# Shaping a Minibinder for TonB

A phenylalanine on one helix of the target is the landmark of this site, with leucine, alanine and lysines nearby and a proline-bearing loop alongside. The target is the energy transducer TonB from Sphingomonadaceae, and the binder is a helical miniprotein of 87 residues. All structures and binding effects described here are computed, and none is measured.

Target sequence: MMKARHYYLSAIAALGALGIASPGQAADAAFEAKVVKLVTAFYSYPRSAELRQEEGRARVRIVIAGSGKPVSIELVESTGSQILDREAVRIPTKVGTYPAPPGGSAYTIIVPIRWKIS

Starting binder: MSEEERLIKEFKENHAKASELKDLIMEKLAEDPEYKKNPEVQKLSEEAERLRSQIAHAYADDKYKEAIELQKKLIETYKKILEIVGQ

Modelled complex:
């Protein structure tokens, strides 16, 4: 069985919604959790980076159209590793199609992805 | 391995298989772009898009068995496209 790899989700977006949730903010938080769940499903540690003990945290901005199609995926915080940075963009791309955002219009989310040797 | 862990593993395996088929379809369409105009290829491609959306919703809602069944339909749809464009 492959050893699980850590990834880290930014609590900023999710935790910030607690305690002041309006119906729109609750729907946003639920949608963001679904996006994170899908990104988590496709997390991988590139073998070359793992063998070199490269670690880091990326932040990736994903713009999701009302249809669920990702129309922009942009690295906004580098891990310091070219290999991990490439993987940080590849993971949300590999998800393919996301759930449709609330409200039916484009939705922007920033997702952190962390690689740590455990 | 828990039932859930087994289902998530199966989901990931099916996702990889579907991705391989999609990549092959894209390769064939790059080799012969006239297939993009084929009405049956267009119909099957639209069906694949609908299935991908349904799979995303099912997985995100923890409906793993449903997501896996939809993945099987997606793989079947991709194979039908390949039967056309692989000629």
């Amino acid at each position: 069985m492959m050893k699980a790899r850590h990834y880290y989700l930014s609590a900023i977006a999710a935790l910030g919604a607690l305690g002041i949730a309006s119906p729109g903010q609750a729907a946003d938080a639920a949608f963001e959790a679904k996006v994170v769940k899908l990104v988590t499903a496709f997390y991988s540690y590139p073998r070359s980076a793992e063998l070199r003990q490269e670690e880091g945290r990326a932040r990736v901005r994903i713009v999701i159209a009302g249809s669920g199609k990702p129309v922009s995926i942009e690295l906004v915080e580098s891990t310091g590793s070219q290999i991990l940075d490439r993987e940080a963009v590849r993971i949300p791309t590999k998800v393919g199609t996301y759930p449709a955002p609330p409200g039916g219009s484009a939705y922007t989310i920033i997702v952190p992805i962390r690689w740590k040797i455990s | 391995m828990s039932e859930e862990e087994r289902l998530i593993k199966e989901f990931k395996e099916n996702h990889a298989k579907a991705s391989e088929l999609k990549d092959l379809i894209m390769e064939k369409l790059a080799e012969d772009p006239e297939y993009k105009k084929n009405p049956e290829v267009q119909k099957l491609s639209e069906e694949a898009e609908r299935l991908r959306s349904q799979i995303a919703h099912a997985y995100a809602d923890d409906k793993y068995k449903e997501a896996i069944e939809l993945q099987k339909k997606l793989i079947e749809t991709y194979k039908k496209i390949l039967e056309i464009v692989g000629q």

Each design modifies the working design, meaning the best so far, and is compared with it. The starting binder holds that role first.

## 1. A60Y

Problem: Binder Ala60, on helix 3, rests against target Lys34. What happens with tyrosine in its place?

Solution: The design comes out far behind in the prediction and has no reliable pose. The ring probably needs more room than this position offers.

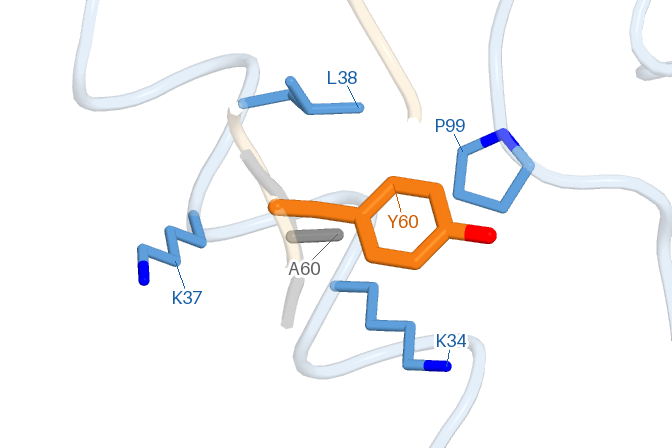
A60Y near target Lys34, Lys37, Leu38 and Pro99, with the old side chain gray, the new one orange and target residues blue. These views use one predicted model apiece and draw its polar contacts as dashes; only those that persist from model to model count as bonds in the text.

## 2. K12F, H15Q and H57L

Problem: On binder helix 1, Lys12 touches target Ala41 and hydrogen-bonds to its backbone, while His15 meets target Phe42 and bonds to the Lys94 backbone. On helix 3, His57 touches target Pro99 and bonds to the Ala100 backbone. How do phenylalanine, glutamine and leucine compare?

Solution: Predicted affinity falls sharply, and no dependable complex emerges. Losing hydrogen bonds to the target backbone may be responsible, but no single substitution can be blamed.

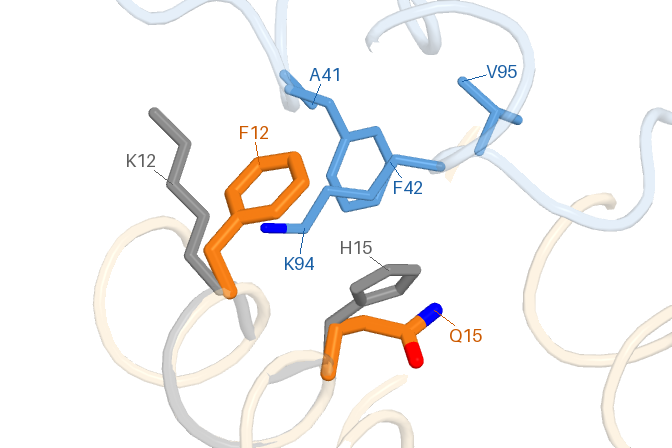
H15Q and K12F laid onto the earlier pose, beside target Ala41, Phe42, Lys94 and Val95.

## 3. Y59H

Problem: Binder Tyr59, on helix 3, lies across target Lys37, Leu38 and Ala41. How does histidine fare there?

Solution: The substitution is predicted to diminish binding, and the binder's placement becomes uncertain. A smaller, more polar ring plausibly makes a poorer cover for these side chains' hydrocarbon surfaces.

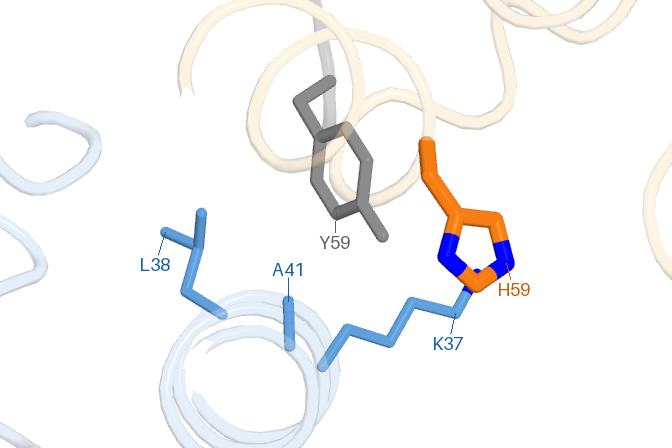
Y59H beside target Lys37, Leu38 and Ala41.

## 4. H15Y

Problem: Binder His15 contacts target Phe42 and hydrogen-bonds to the Lys94 backbone. What does a tyrosine do here?

Solution: It is predicted to destabilize the complex greatly, leaving no credible pose. Tyrosine is longer and holds its polar group farther out, so it probably cannot reproduce histidine's combination of packing and hydrogen bonding.

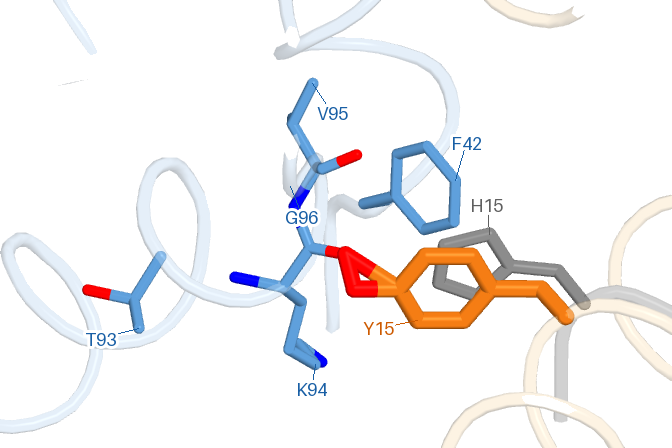
H15Y among target Phe42, Thr93, Lys94, Val95 and Gly96.

## 5. K12L, H15R and E49Q

Problem: Binder Lys12 engages target Ala41, binder His15 engages target Phe42 and Lys94, and Glu49 on binder helix 3 grazes target Thr97. What follows when they become leucine, arginine and glutamine?

Solution: The combination is predicted to be strongly deleterious, and its contacts cannot be assigned. Disrupted hydrogen bonding from helix 1 is a reasonable guess, though the effects cannot be separated.

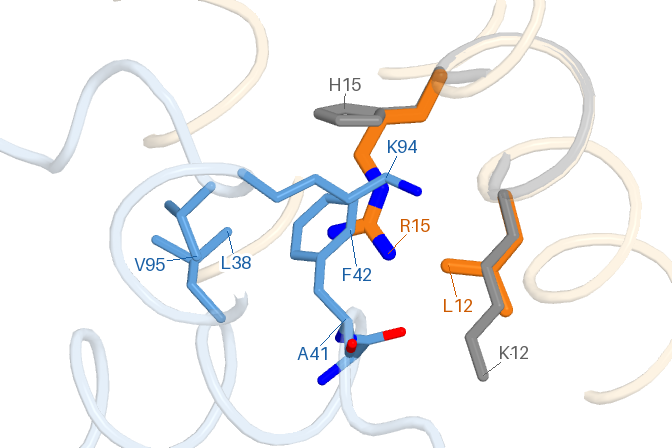
H15R and K12L superimposed on the earlier pose, near target Leu38, Ala41, Phe42 and Lys94.

## 6. A60K

Problem: The methyl group of binder Ala60 meets target Lys34. How does a flexible lysine compare?

Solution: Predicted affinity falls steeply, with no trustworthy arrangement of the chains. Target Lys34 and Lys37 may repel the added charge, but since tyrosine also fares badly, limited space is the simpler shared explanation.

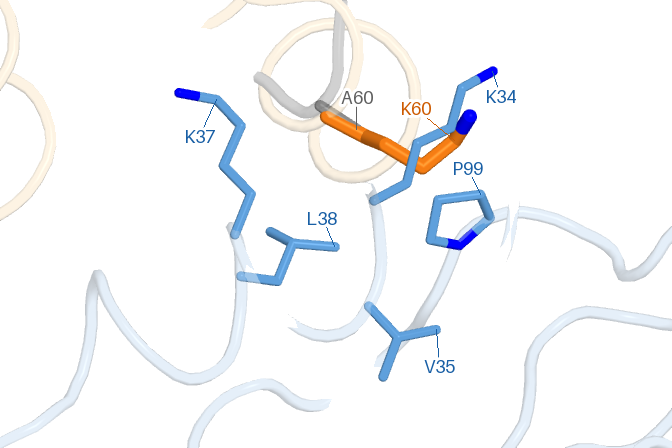
A60K laid onto the earlier pose, near target Lys34, Lys37, Leu38 and Pro99.

## 7. Y59F

Problem: Binder Tyr59 covers target Lys37, Leu38 and Ala41. What is the effect of removing only its hydroxyl?

Solution: The substitution is predicted to boost binding greatly, and this becomes the working design. Phe59 covers the same residues, while binder Lys12 stops packing against target Ala41. The contacts alone do not explain the gain. Perhaps a wholly nonpolar ring fits this patch without the cost of stripping water from a hydroxyl.

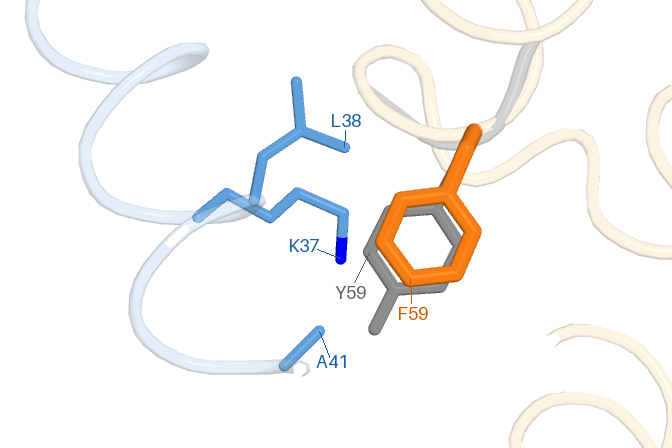
Y59F against target Lys37, Leu38 and Ala41.

## 8. R52A

Problem: Binder Arg52, on helix 3, leans on target Thr97. What happens when it is trimmed to alanine?

Solution: The change is predicted to be neutral and is not kept. Ala52 still meets target Thr97, suggesting that this contact needs neither arginine's length nor its charge.

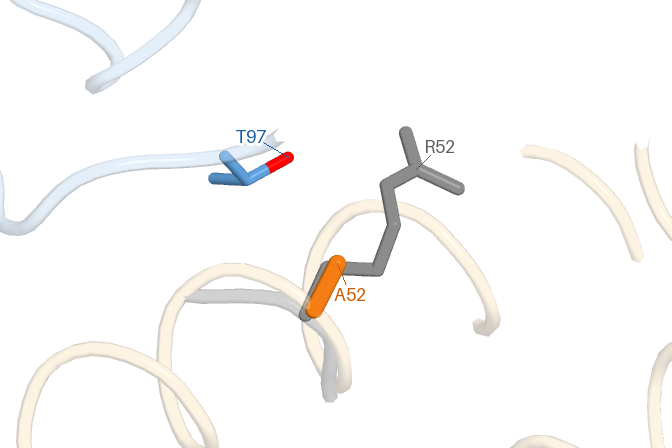
R52A beside target Thr97.

## 9. S53Y

Problem: Binder Ser53, on helix 3, only brushes target Thr97. How does the much larger tyrosine perform?

Solution: The design comes out far behind in the prediction. Tyr53 reaches target Ala100, as does the packing of binder His57. Binder Ala56 trades target Pro99 for Thr97, which binder Arg52 no longer presses against. The bulky ring seems to shift helix 3 into a poorer fit along the target loop.

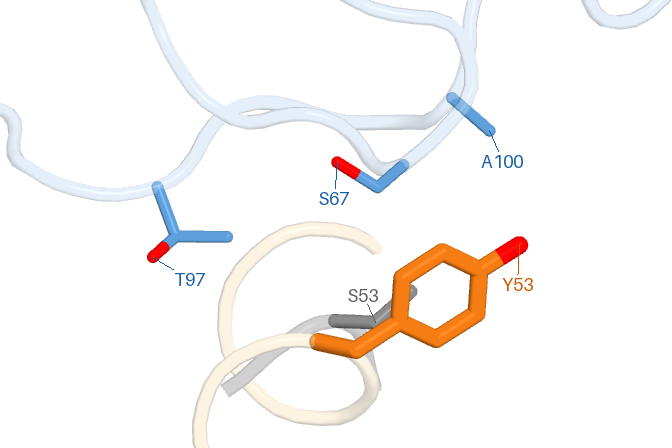
S53Y near target Ser67, Thr97 and Ala100.

## 10. R52M

Problem: Binder Arg52 lies against target Thr97. What does methionine, long but uncharged, do in its place?

Solution: Predicted affinity is about level, so Arg52 stays. Met52 merely skims target Thr97, and binder His57 gains packing with target Ala100. As with alanine, this position appears tolerant.

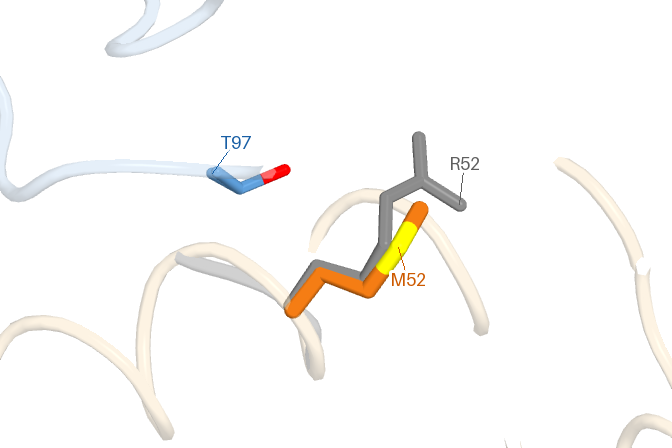
R52M beside target Thr97.

## 11. H15N, R52K and F59L

Problem: Binder His15 now touches target Phe42 and Val95 and bonds to the Lys94 backbone. Binder Arg52 meets target Thr97, and binder Phe59 covers target Lys37, Leu38 and Ala41. How do the related asparagine, lysine and leucine fare?

Solution: Together they are predicted to destabilize the complex severely, and the pose is unresolved. Given the tolerance at 52, smaller side chains at 15 and 59 are the likelier causes, although neither is tested alone.

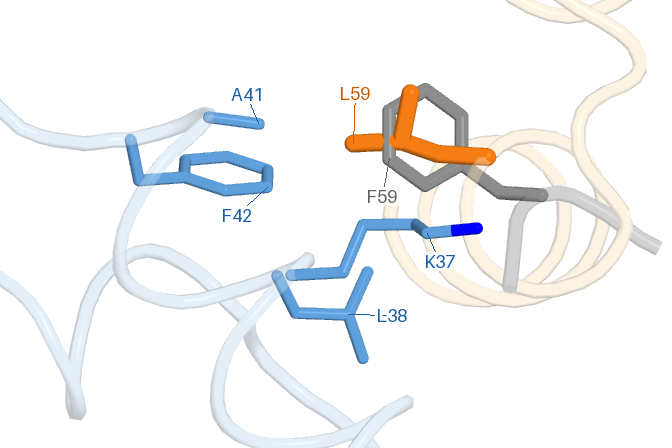
F59L near target Lys37, Leu38, Ala41 and Phe42.

## 12. Y35L, H57S and D62N

Problem: Binder Tyr35, on helix 2, has no lasting target contact. Binder His57 touches target Pro99 and bonds to the Ala100 backbone, and Asp62, in a binder loop, forms a salt bridge with target Lys37. What comes of substituting leucine, serine and asparagine?

Solution: The set is predicted to be beneficial, and all three enter the working design. Leu35 remains off the interface, Ser57 grazes target Lys34 and Pro99, and Asn62 hydrogen-bonds to target Lys37. These lighter contacts do not account for the gain, and no substitution can be credited individually.

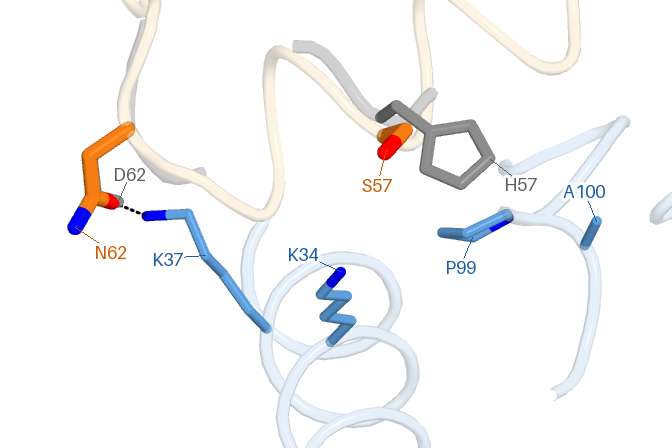
H57S and D62N near target Lys34, Lys37, Pro99 and Ala100.

## 13. S53L

Problem: Binder Ser53 now makes glancing contact with target Ser67 and the loop from Thr97 to Ala100. How does leucine compare?

Solution: Predicted affinity rises, and Leu53 joins the working design. It settles against target Pro99, probably adding nonpolar contact without tyrosine's rigid bulk. Tyrosine is tested beside binder His57 and leucine beside Ser57, however, so the surroundings may also matter.

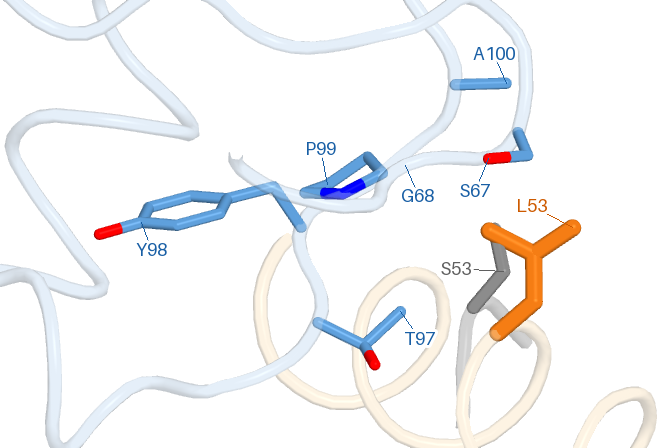
S53L among target Ser67, Gly68, Thr97, Tyr98, Pro99 and Ala100.

## 14. H15N, F59D and N62K

Problem: Binder His15 engages target Phe42, Lys94 and Val95. Binder Phe59 covers target Lys37, Leu38 and Ala41, and binder Asn62 hydrogen-bonds to that same Lys37. What do asparagine, aspartate and lysine bring?

Solution: They are predicted to diminish binding drastically, with no convincing docked position. Aspartate would put charge on a nonpolar patch, lysine would face another lysine, and asparagine lacks histidine's ring. Any of these could contribute.

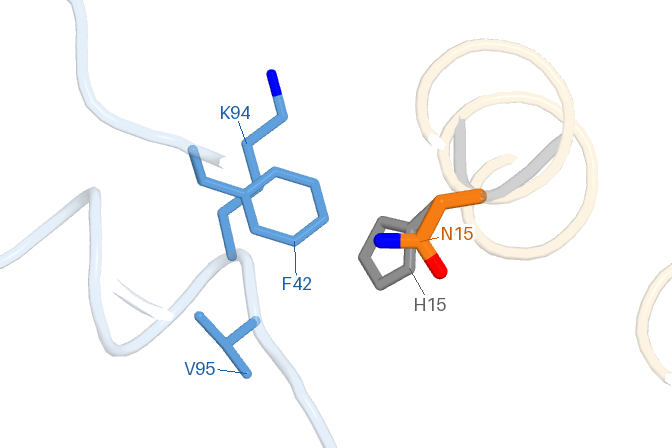
H15N superimposed on the earlier pose, beside target Phe42, Lys94 and Val95.

## 15. F59M

Problem: Binder Phe59 spans target Lys37, Leu38 and Ala41. How does methionine, also hydrophobic, fare?

Solution: The substitution is predicted to be highly deleterious. Met59 retains only target Leu38. Binder Ala60 also picks up that leucine, while Tyr64 on binder helix 4 loses its packing with target Lys37. The patch seems to need a broad, flat ring as well as hydrophobicity.

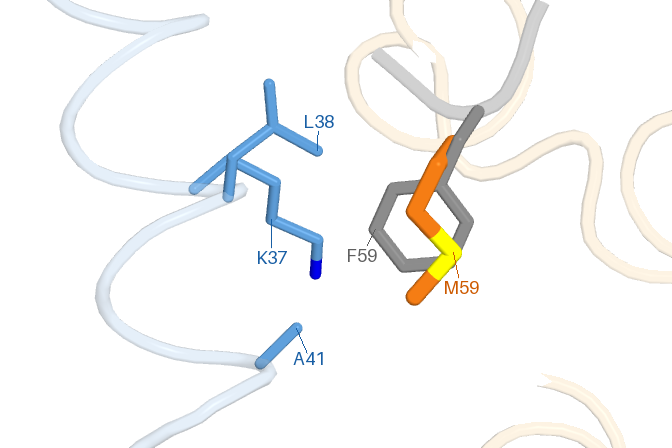
F59M against target Lys37, Leu38 and Ala41.

## 16. V85I

Problem: Binder Val85, on helix 4, makes no persistent contact with the target. What does isoleucine do there?

Solution: Predicted affinity is essentially unchanged, and Val85 stays. Ile85 has no steady target contact either, which probably explains why the extra carbon matters little.

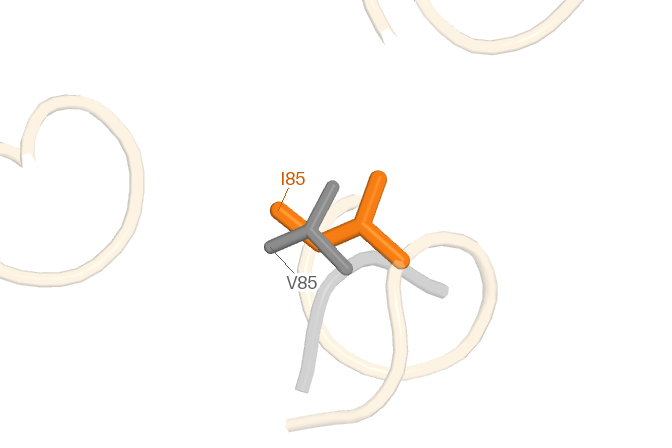
V85I, with no target residue close enough to be drawn.

## What the predictions favor

Design 13 is the best overall and comes out far ahead of the starting binder in the prediction, with a confidently modelled interface. It carries Y35L, S53L, H57S, Y59F and D62N.

Final binder: MSEEERLIKEFKENHAKASELKDLIMEKLAEDPELKKNPEVQKLSEEAERLRLQIASAFADNKYKEAIELQKKLIETYKKILEIVGQ

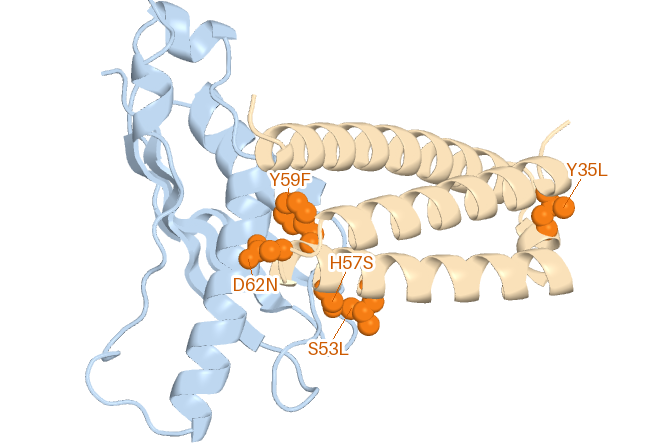
The final complex, with the target pale blue, the binder pale orange and side chains that differ from the start as orange spheres.

The predictions favor a nonpolar aromatic ring at binder position 59, over target Lys37, Leu38 and Ala41, where phenylalanine outperforms tyrosine, histidine and methionine. They favor histidine at 15, touching target Phe42 and Val95 and bonding to the Lys94 backbone. They also prefer a small alanine at 60, against target Lys34, and leucine at 53, against target Pro99.

Supporting contacts, none tested alone, surround these positions. Binder Phe11 meets target Phe42, Lys12 bonds to the target Ala41 backbone, and Ala56 rests on target Tyr98 and Pro99. Binder Asp61 forms a salt bridge with target Lys34, while binder Asn62 and Tyr64 hydrogen-bond to target Lys37. Binder positions 52 and 85 tolerate the substitutions tried.

The predictions argue against replacing binder His15, enlarging Ala60, placing tyrosine at 53 beside His57, or giving position 59 a polar or flexible side chain.